Tuning a minibinder against an Archaeoglobus DUF2383 protein

The target is a DUF2383 domain-containing protein from Archaeoglobus sp.

Target sequence: MPTLIISFIVEAEEKIAGCLESLAEVRGDAKDELKKIAEECRNDAKQLERIFKETVVELSLEPLEGFDVVSLRTEIEGLLNSKDKVTGLTEVLSKHEKLYTSFSKSISSISPETSMQLKKMLRKKEKHKKYLESLK

Starting binder: MSRRERDDRRFLRFIYQLLAAFEAEDEGYSEAEARAIARAVYDRGMSEADRERLRRRFGGRNAERLRAIGMSERMIREIRRLLQ

Here is the predicted structure of the unmutated complex.
Amino acid sequence: MPTLIISFIVEAEEKIAGCLESLAEVRGDAKDELKKIAEECRNDAKQLERIFKETVVELSLEPLEGFDVVSLRTEIEGLLNSKDKVTGLTEVLSKHEKLYTSFSKSISSISPETSMQLKKMLRKKEKHKKYLESLK
Amino acid sequence: MSRRERDDRRFLRFIYQLLAAFEAEDEGYSEAEARAIARAVYDRGMSEADRERLRRRFGGRNAERLRAIGMSERMIREIRRLLQ
């Protein structure tokens, strides 16, 4: 069966946002920035939904090797529910960056515009990860 | 027709082919064969009858199978909205 990687990236963005919002309620020193990052993730999810509808349908029939959605979803959920949410979020963002990289690469010959949009989002995720690492 | 309406129709057409792939698997076709059947369904396009069939069949087991291949809950809700 095909792997719907962009729809899964949407799901991951929303789960990351939820975890950041929860972390903001217990890390008052970082509350405003964590909420800002969560909002950016939710906005990225909306943009990815539009991208999926606009362009990605042609690629989604092909299996994406190395991605087992069920296993990856379980792993992400475990990390986001861990007691050390900063480390869990950092590890999830590292996996998330790999998804963006893989998808951006796979679509680059079909839609360079979409590939560039995904790369812009990827740079944002790298900044988010750096911030979370500073909270450790 | 607006760009949004065109994208929504193409999205539903894409979903309909996935249901065809699920059905093919249930009938014993291999994964490669199910993809080929889905591709043919997609290339044929969606008639009004196809849209009504999708509306009636979407939900329950089909929604769970879409989630298993990566469809988010947000996108499941969007499909339901578009089919109303």

Every structure and binding outcome here is a computed prediction, not a measurement.

Problem: Step 1 changes the binder's aspartate 7 to isoleucine and glutamate 31 to glutamine. Asp7, in helix 1, rests against the target's like-charged Glu54, while Glu31, in helix 2, lies on the target's Met1 and hydrogen-bonds to its backbone. Does the binder now bind more or less avidly?

Solution: More avidly, the prediction says. Ile7 packs against the target's Lys53 and Glu54, and Gln31 only grazes Met1. Relief of charge repulsion is a plausible reason, though neither substitution is tested alone. This variant becomes the template, the best design so far and the base for further steps.

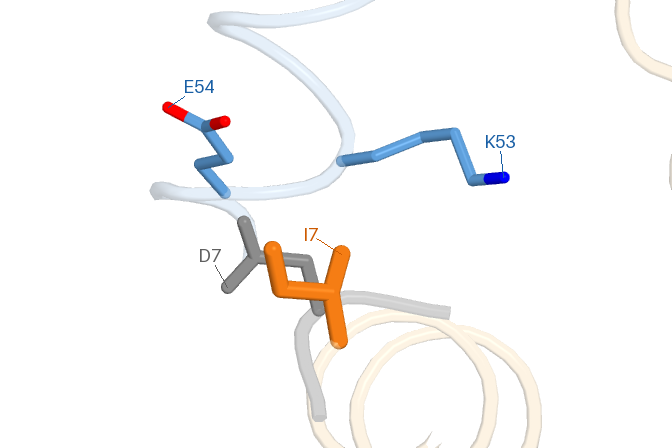
Aspartate 7 to isoleucine beside the target's Lys53 and Glu54, with the old side chain gray, the new one orange and target residues blue. In every panel, a dashed line is a polar contact in that particular model; a bond that most other predictions lack is treated as absent in the text.

Problem: Step 2 changes arginine 3 to tryptophan in helix 1, where Arg3 forms a salt bridge with the target's Glu54. Is binding preserved?

Solution: Yes, predicted binding is essentially preserved. Trp3 makes no lasting contact, so the salt bridge seems dispensable, as exposed ones often are. The template keeps Arg3.

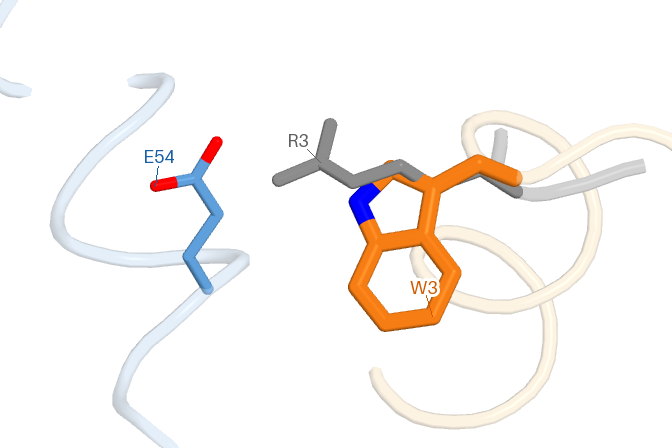
Arginine 3 to tryptophan near the target's Glu54.

Problem: Step 3 changes serine 72 to methionine. Ser72, in the loop before helix 5, hydrogen-bonds through the backbone with the target's Ser7 and touches its Glu11. Would this be a step backward?

Solution: Yes, predicted binding worsens sharply. The variant has no reliable docked arrangement. The loop runs close to the target and probably lacks room for a long side chain. Ser72 stays.

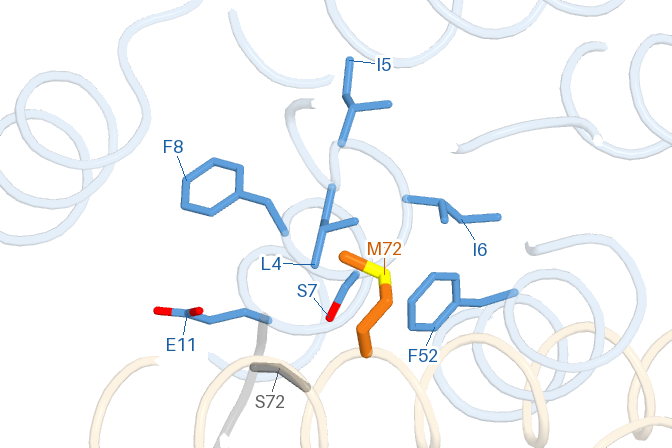
Serine 72 to methionine, overlaid on the template's pose, near the target's Ser7, Phe8 and Glu11.

Problem: Step 4 changes glutamine 17 to arginine and glutamine 31 to lysine. Gln17, in helix 1, only brushes the target's Leu61, and Gln31 does the same to its Met1. Is binding more or less avid afterward?

Solution: Apparently neither; modelled binding looks unchanged. Neither new side chain settles on the target, so the added positive charges seem to find no partner. The template is unchanged.

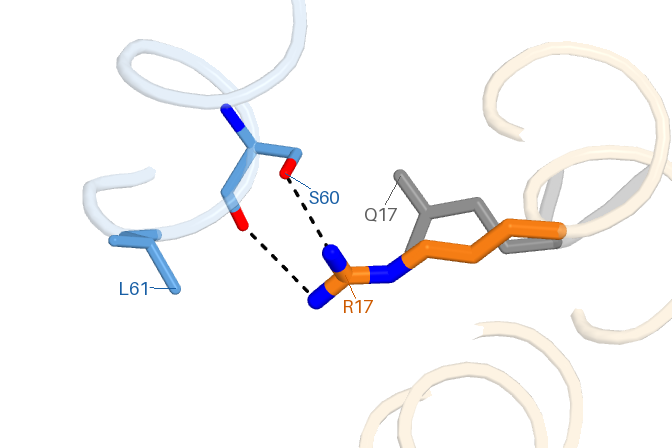
Glutamine 17 to arginine near the target's Ser60 and Leu61.

Problem: Step 5 changes phenylalanine 11 to glutamate and arginine 74 to glutamate. Phe11, in helix 1, lies against the target's Phe52 and Lys53. Arg74, in helix 5, forms salt bridges with the target's Glu14 and Glu49. Does binding survive?

Solution: No, it is predicted to fall steeply, and no convincing complex emerges. One substitution puts a charge on a hydrophobic patch and the other sets an acid among acids, so either could be responsible. Both are dropped.

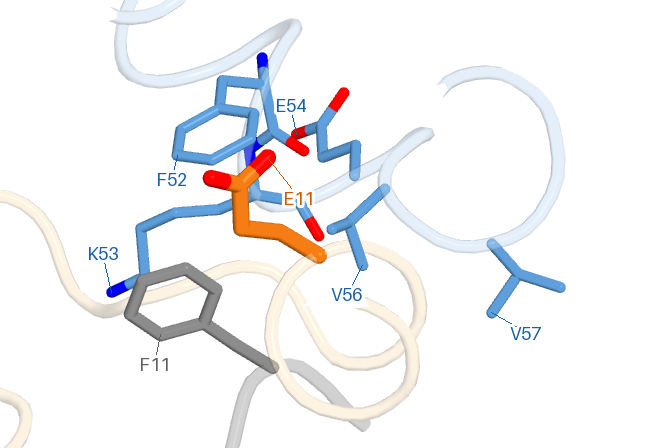
Phenylalanine 11 to glutamate, overlaid on the template's pose, near the target's Phe52, Lys53 and Val56.

Problem: Step 6 changes isoleucine 69 to phenylalanine. Ile69, in helix 4, packs against the target's Met1 and Leu4 and makes a backbone-to-backbone hydrogen bond with Leu4. Would this set the binder back?

Solution: Yes, by a large predicted margin. Phe69 only skims the target's Leu4 and Val69, and the backbone bond is gone. The site seems to need a close fit, which a rigid ring would upset. Ile69 stays.

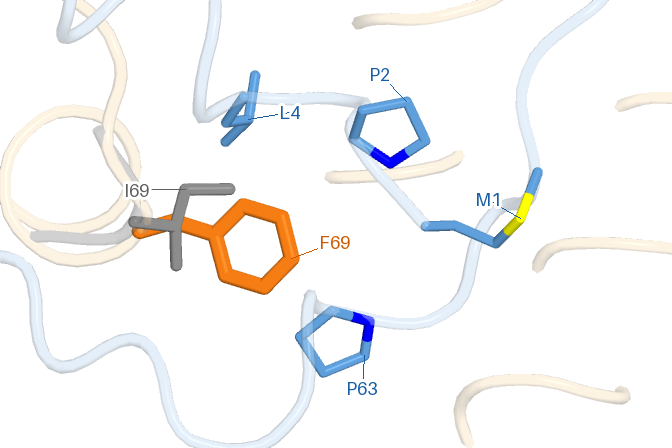
Isoleucine 69 to phenylalanine near the target's Met1, Pro2 and Leu4.

Problem: Step 7 changes phenylalanine 14 to tyrosine in helix 1, where Phe14 rests on the target's Leu4 and Val56. Does the binder hold on more or less avidly?

Solution: Much more avidly, as modelled. Tyr14 keeps those contacts and also reaches the target's Val57 and Leu61. The binder's Gln17, Leu18 and Arg35 gain packing against the target's Leu61, Met1 and Glu62, respectively. No hydrogen bond appears for the hydroxyl, so the likely benefit is a slightly longer aromatic side chain that seats this face more snugly. This variant becomes the template.

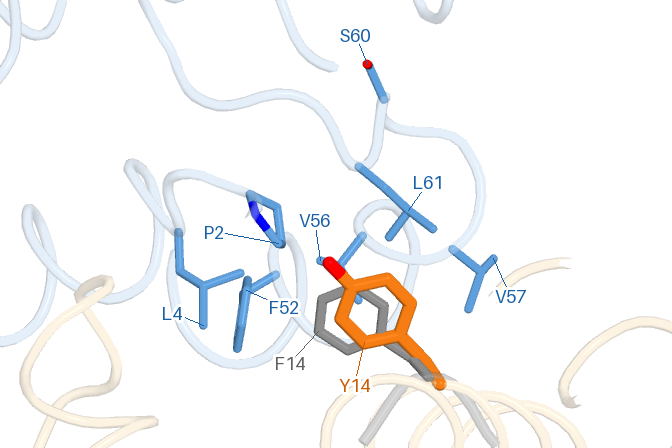
Phenylalanine 14 to tyrosine among the target's Leu4, Val56, Val57 and Leu61.

Problem: Step 8 changes phenylalanine 11 to lysine and tyrosine 42 to leucine. Phe11 now covers the target's Phe52, Lys53 and Val56, while Tyr42, in helix 2, hardly reaches its Val57. Is binding preserved in this variant?

Solution: No, it is greatly reduced in the prediction, with no dependable placement on the target. Both charges have now fared badly at position 11, suggesting a need for a hydrophobic side chain, although each came with another substitution. The template stands.

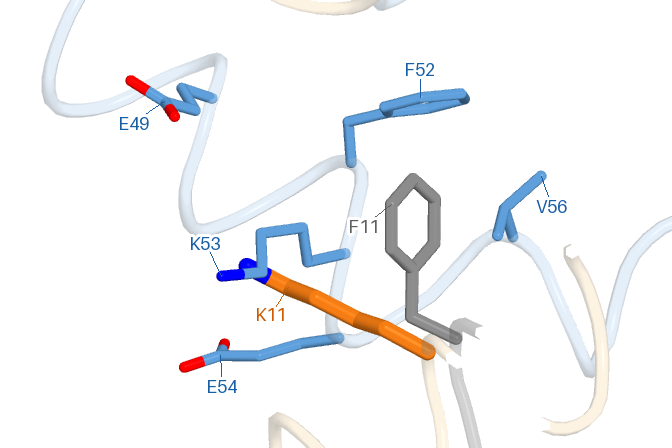
Phenylalanine 11 to lysine, overlaid on the template's pose, near the target's Phe52, Lys53 and Val56.

Problem: Step 9 changes isoleucine 69 to threonine and arginine 74 to histidine. Ile69 packs on the target's Pro2 and Leu4, with its backbone bond to Leu4, and Arg74 bridges the target's Glu14 and Glu49. Would this be a step backward?

Solution: Yes, computed binding is far worse. Thr69 holds on to Leu4 but loses Pro2, and His74 offers only a hydrogen bond to Glu49. Despite new contacts from the binder's Arg10 and Arg67, helix 1 loses packing against the target's Met1, Val56 and Leu61. Threonine may underfill its site, and histidine lacks arginine's reach and dependable charge, but their effects cannot be separated. Neither is kept.

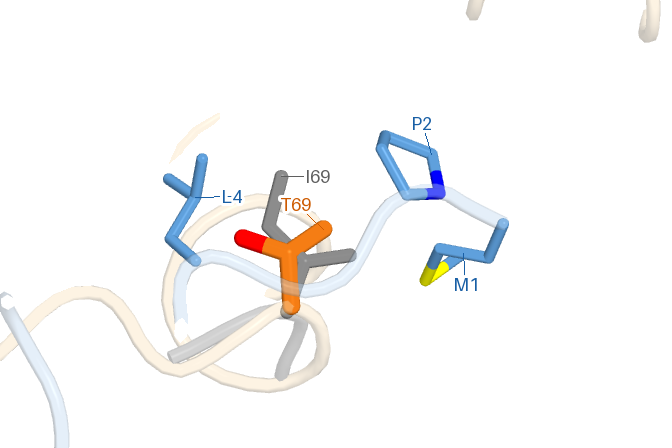
Isoleucine 69 to threonine near the target's Met1, Pro2 and Leu4.

Problem: Step 10 changes tyrosine 14 to asparagine and glycine 70 to proline. Tyr14 spans the target's Leu4, Val56, Val57 and Leu61, and Gly70, in the loop after helix 4, shares a backbone hydrogen bond with the target's Phe8. Is the variant more or less avid?

Solution: Far less avid, the model suggests, and its position on the target is uncertain. Asparagine is small and polar for so hydrophobic a patch, while proline restricts the backbone and has no amide hydrogen to donate. Either could explain the loss, and both are discarded.

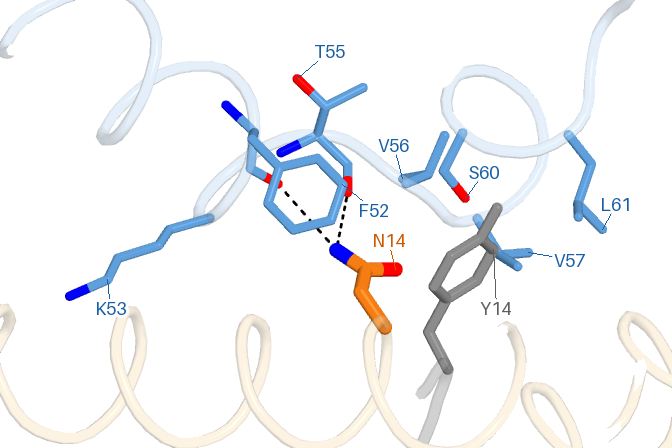
Tyrosine 14 to asparagine near the target's Phe52, Val56, Val57 and Leu61.

Problem: Step 11 changes arginine 3 to lysine and aspartate 8 to leucine, both in helix 1. Arg3 forms a salt bridge with the target's Glu54, and Asp8 forms one with its Lys53. Is binding maintained?

Solution: No, predicted binding drops heavily, without a trustworthy complex. Since position 3 tolerated tryptophan, suspicion falls on the loss of Asp8 and its pairing with Lys53, though this is not tested alone. The template stays.

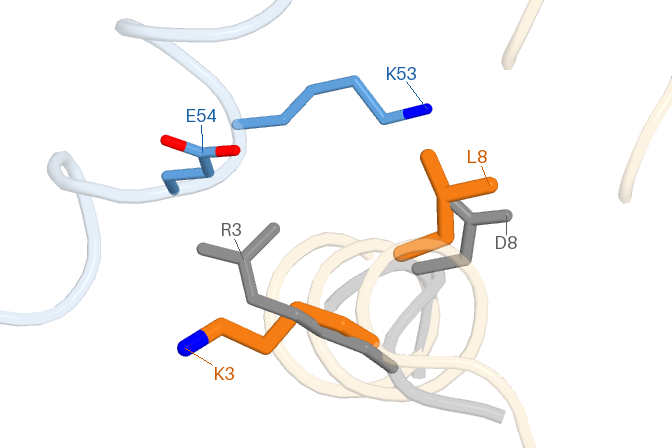
Arginine 3 to lysine and aspartate 8 to leucine, overlaid on the template's pose, near the target's Lys53 and Glu54.

Problem: Step 12 changes glutamate 25 to alanine in helix 1, where Glu25 leans on the target's Met1. Would the binder lose ground?

Solution: Yes, a great deal in the prediction. Ala25 has no stable contact with the target. The binder's Leu18 also loses Met1, and its Tyr14 and Gln17 lose the target's Leu61. The longer glutamate may help hold the target's N-terminus in place and so support the neighboring packing. Glu25 stays.

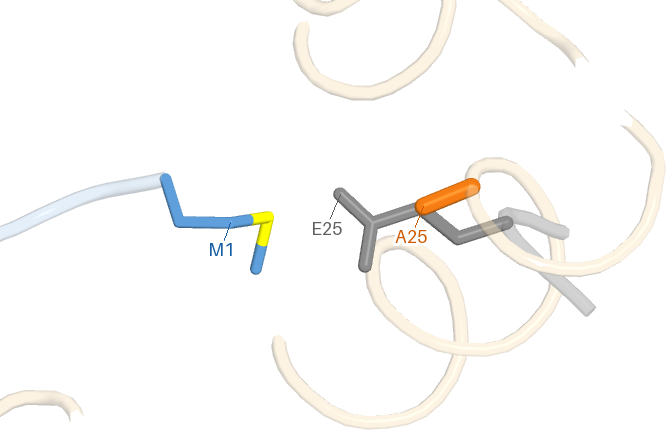
Glutamate 25 to alanine near the target's Met1.

Problem: Step 13 changes aspartate 8 to threonine and leucine 18 to methionine. Asp8 pairs with the target's Lys53, and Leu18, further along helix 1, sits on its Met1 and Pro2. Does avidity rise or fall?

Solution: It is predicted to fall a long way, with no well-defined binding position. Removing the charge at position 8 again accompanies a large loss, but flexible methionine might also fit less well than leucine. Neither is carried forward.

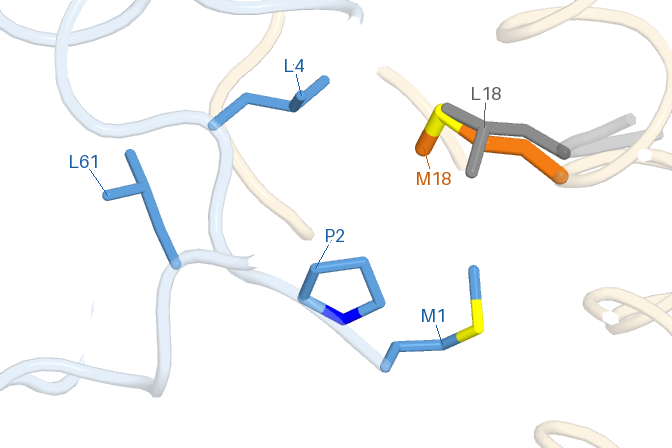
Leucine 18 to methionine near the target's Met1, Pro2, Leu4 and Leu61.

Problem: Step 14 changes arginine 39 to lysine and arginine 67 to lysine. Arg39, in helix 2, grazes the target's Leu61. Arg67, in helix 4, forms a salt bridge with the target's Glu11 and a backbone hydrogen bond with its like-charged Arg73. Is binding preserved?

Solution: Yes, modelled binding is about the same. Lys39 has no persistent contact, and Lys67 keeps the backbone bond while shedding both the salt bridge and the like-charge encounter, which may offset each other. The binder's Ile69 gains the target's Met1, while its Tyr14 loses Leu4. The template keeps both arginines.

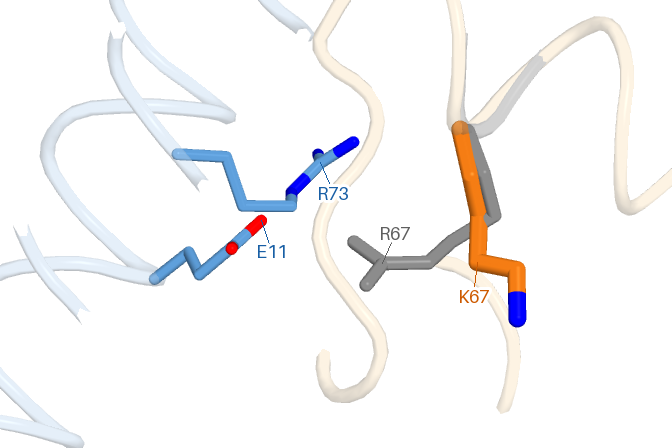
Arginine 67 to lysine near the target's Glu11 and Arg73.

Problem: Step 15 changes leucine 18 to phenylalanine and arginine 35 to tryptophan. Leu18 touches the target's Met1 and Pro2, while Arg35, in helix 2, lies along its Leu61 and Glu62. Would this be a step backward?

Solution: Yes, predicted binding is much weaker. Phe18 shifts to the target's Leu4, and Trp35 takes over Met1 and Pro2. The binder's Ala21 and Glu25 lose Met1, and its Ile69 trades Pro2 for Met1. Although the binder's Tyr14 gains the target's Phe52, the bulky rings together seem to disturb the fit around the target's N-terminus. Both are dropped.

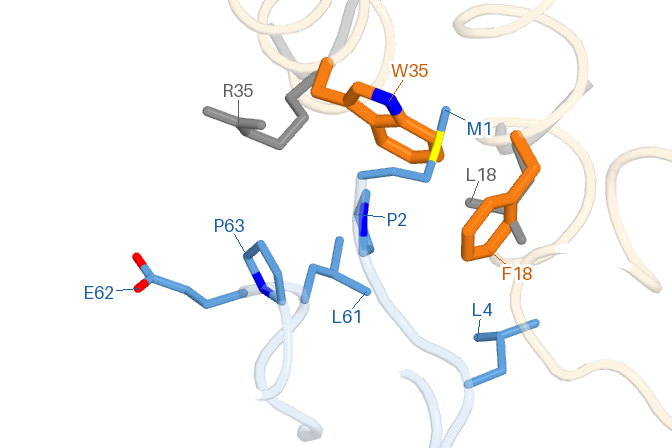
Leucine 18 to phenylalanine and arginine 35 to tryptophan near the target's Met1, Pro2, Leu4, Leu61 and Glu62.

Problem: Step 16 changes arginine 10 to phenylalanine in helix 1, where Arg10 lies against the target's Val57. Does the binder bind more or less avidly?

Solution: Much less avidly, by prediction, and the complex cannot be placed with any certainty. The contact with Val57 alone does not explain this, though a flexible, charged side chain may suit a site near the target's Glu54 and Glu58. Arg10 stays.

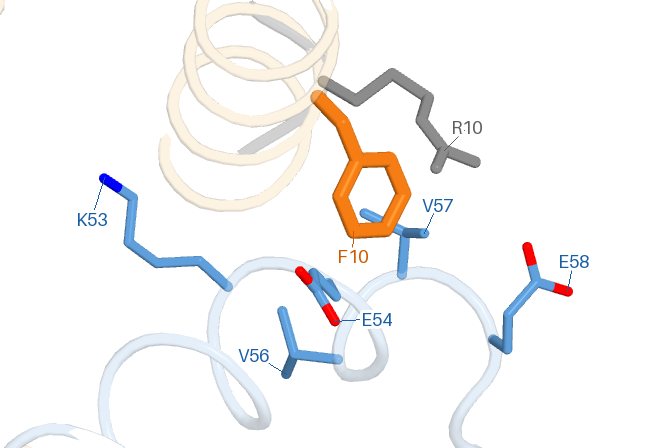
Arginine 10 to phenylalanine, overlaid on the template's pose, near the target's Glu54, Val57 and Glu58.

The best design is the template from step 7, carrying Ile7, Tyr14 and Gln31. It is predicted to bind far better than the starting binder, with a confidently modelled interface.

Final binder: MSRRERIDRRFLRYIYQLLAAFEAEDEGYSQAEARAIARAVYDRGMSEADRERLRRRFGGRNAERLRAIGMSERMIREIRRLLQ

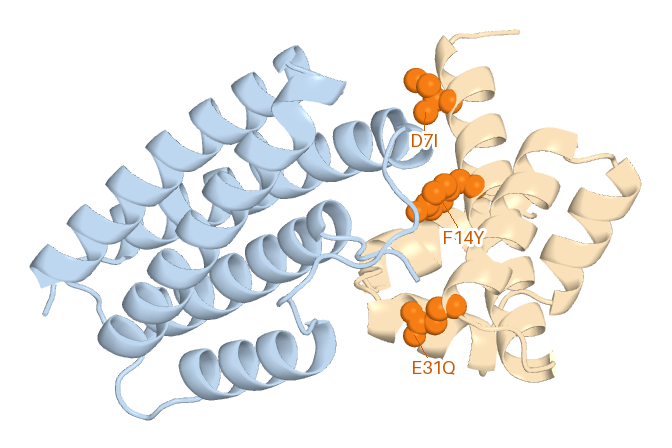
The final complex, with the target pale blue, the binder pale orange and side chains that differ from the start as orange spheres.

The predictions favor covering the target's hydrophobic patch of Leu4, Phe52, Val56, Val57 and Leu61 with aromatics, tyrosine at binder position 14 and probably phenylalanine at 11. They favor cradling the target's N-terminus with the binder's Leu18, Glu25 and Ile69, and keeping Gly70 and a small Ser72 in the loop that hydrogen-bonds to the target's Ser7 and Phe8. Arginine is preferred to phenylalanine at binder position 10.

On evidence from paired substitutions, they also favor complementary charges: the binder's Asp8 for the target's Lys53, its Arg74 for the target's Glu14 and Glu49, and an uncharged residue at 7 beside the target's Glu54. Binder positions 3, 17, 31, 39 and 67 look more forgiving. The things to avoid are charge on the hydrophobic patch, extra bulk at 69 or 72, and trimming the side chain at 25.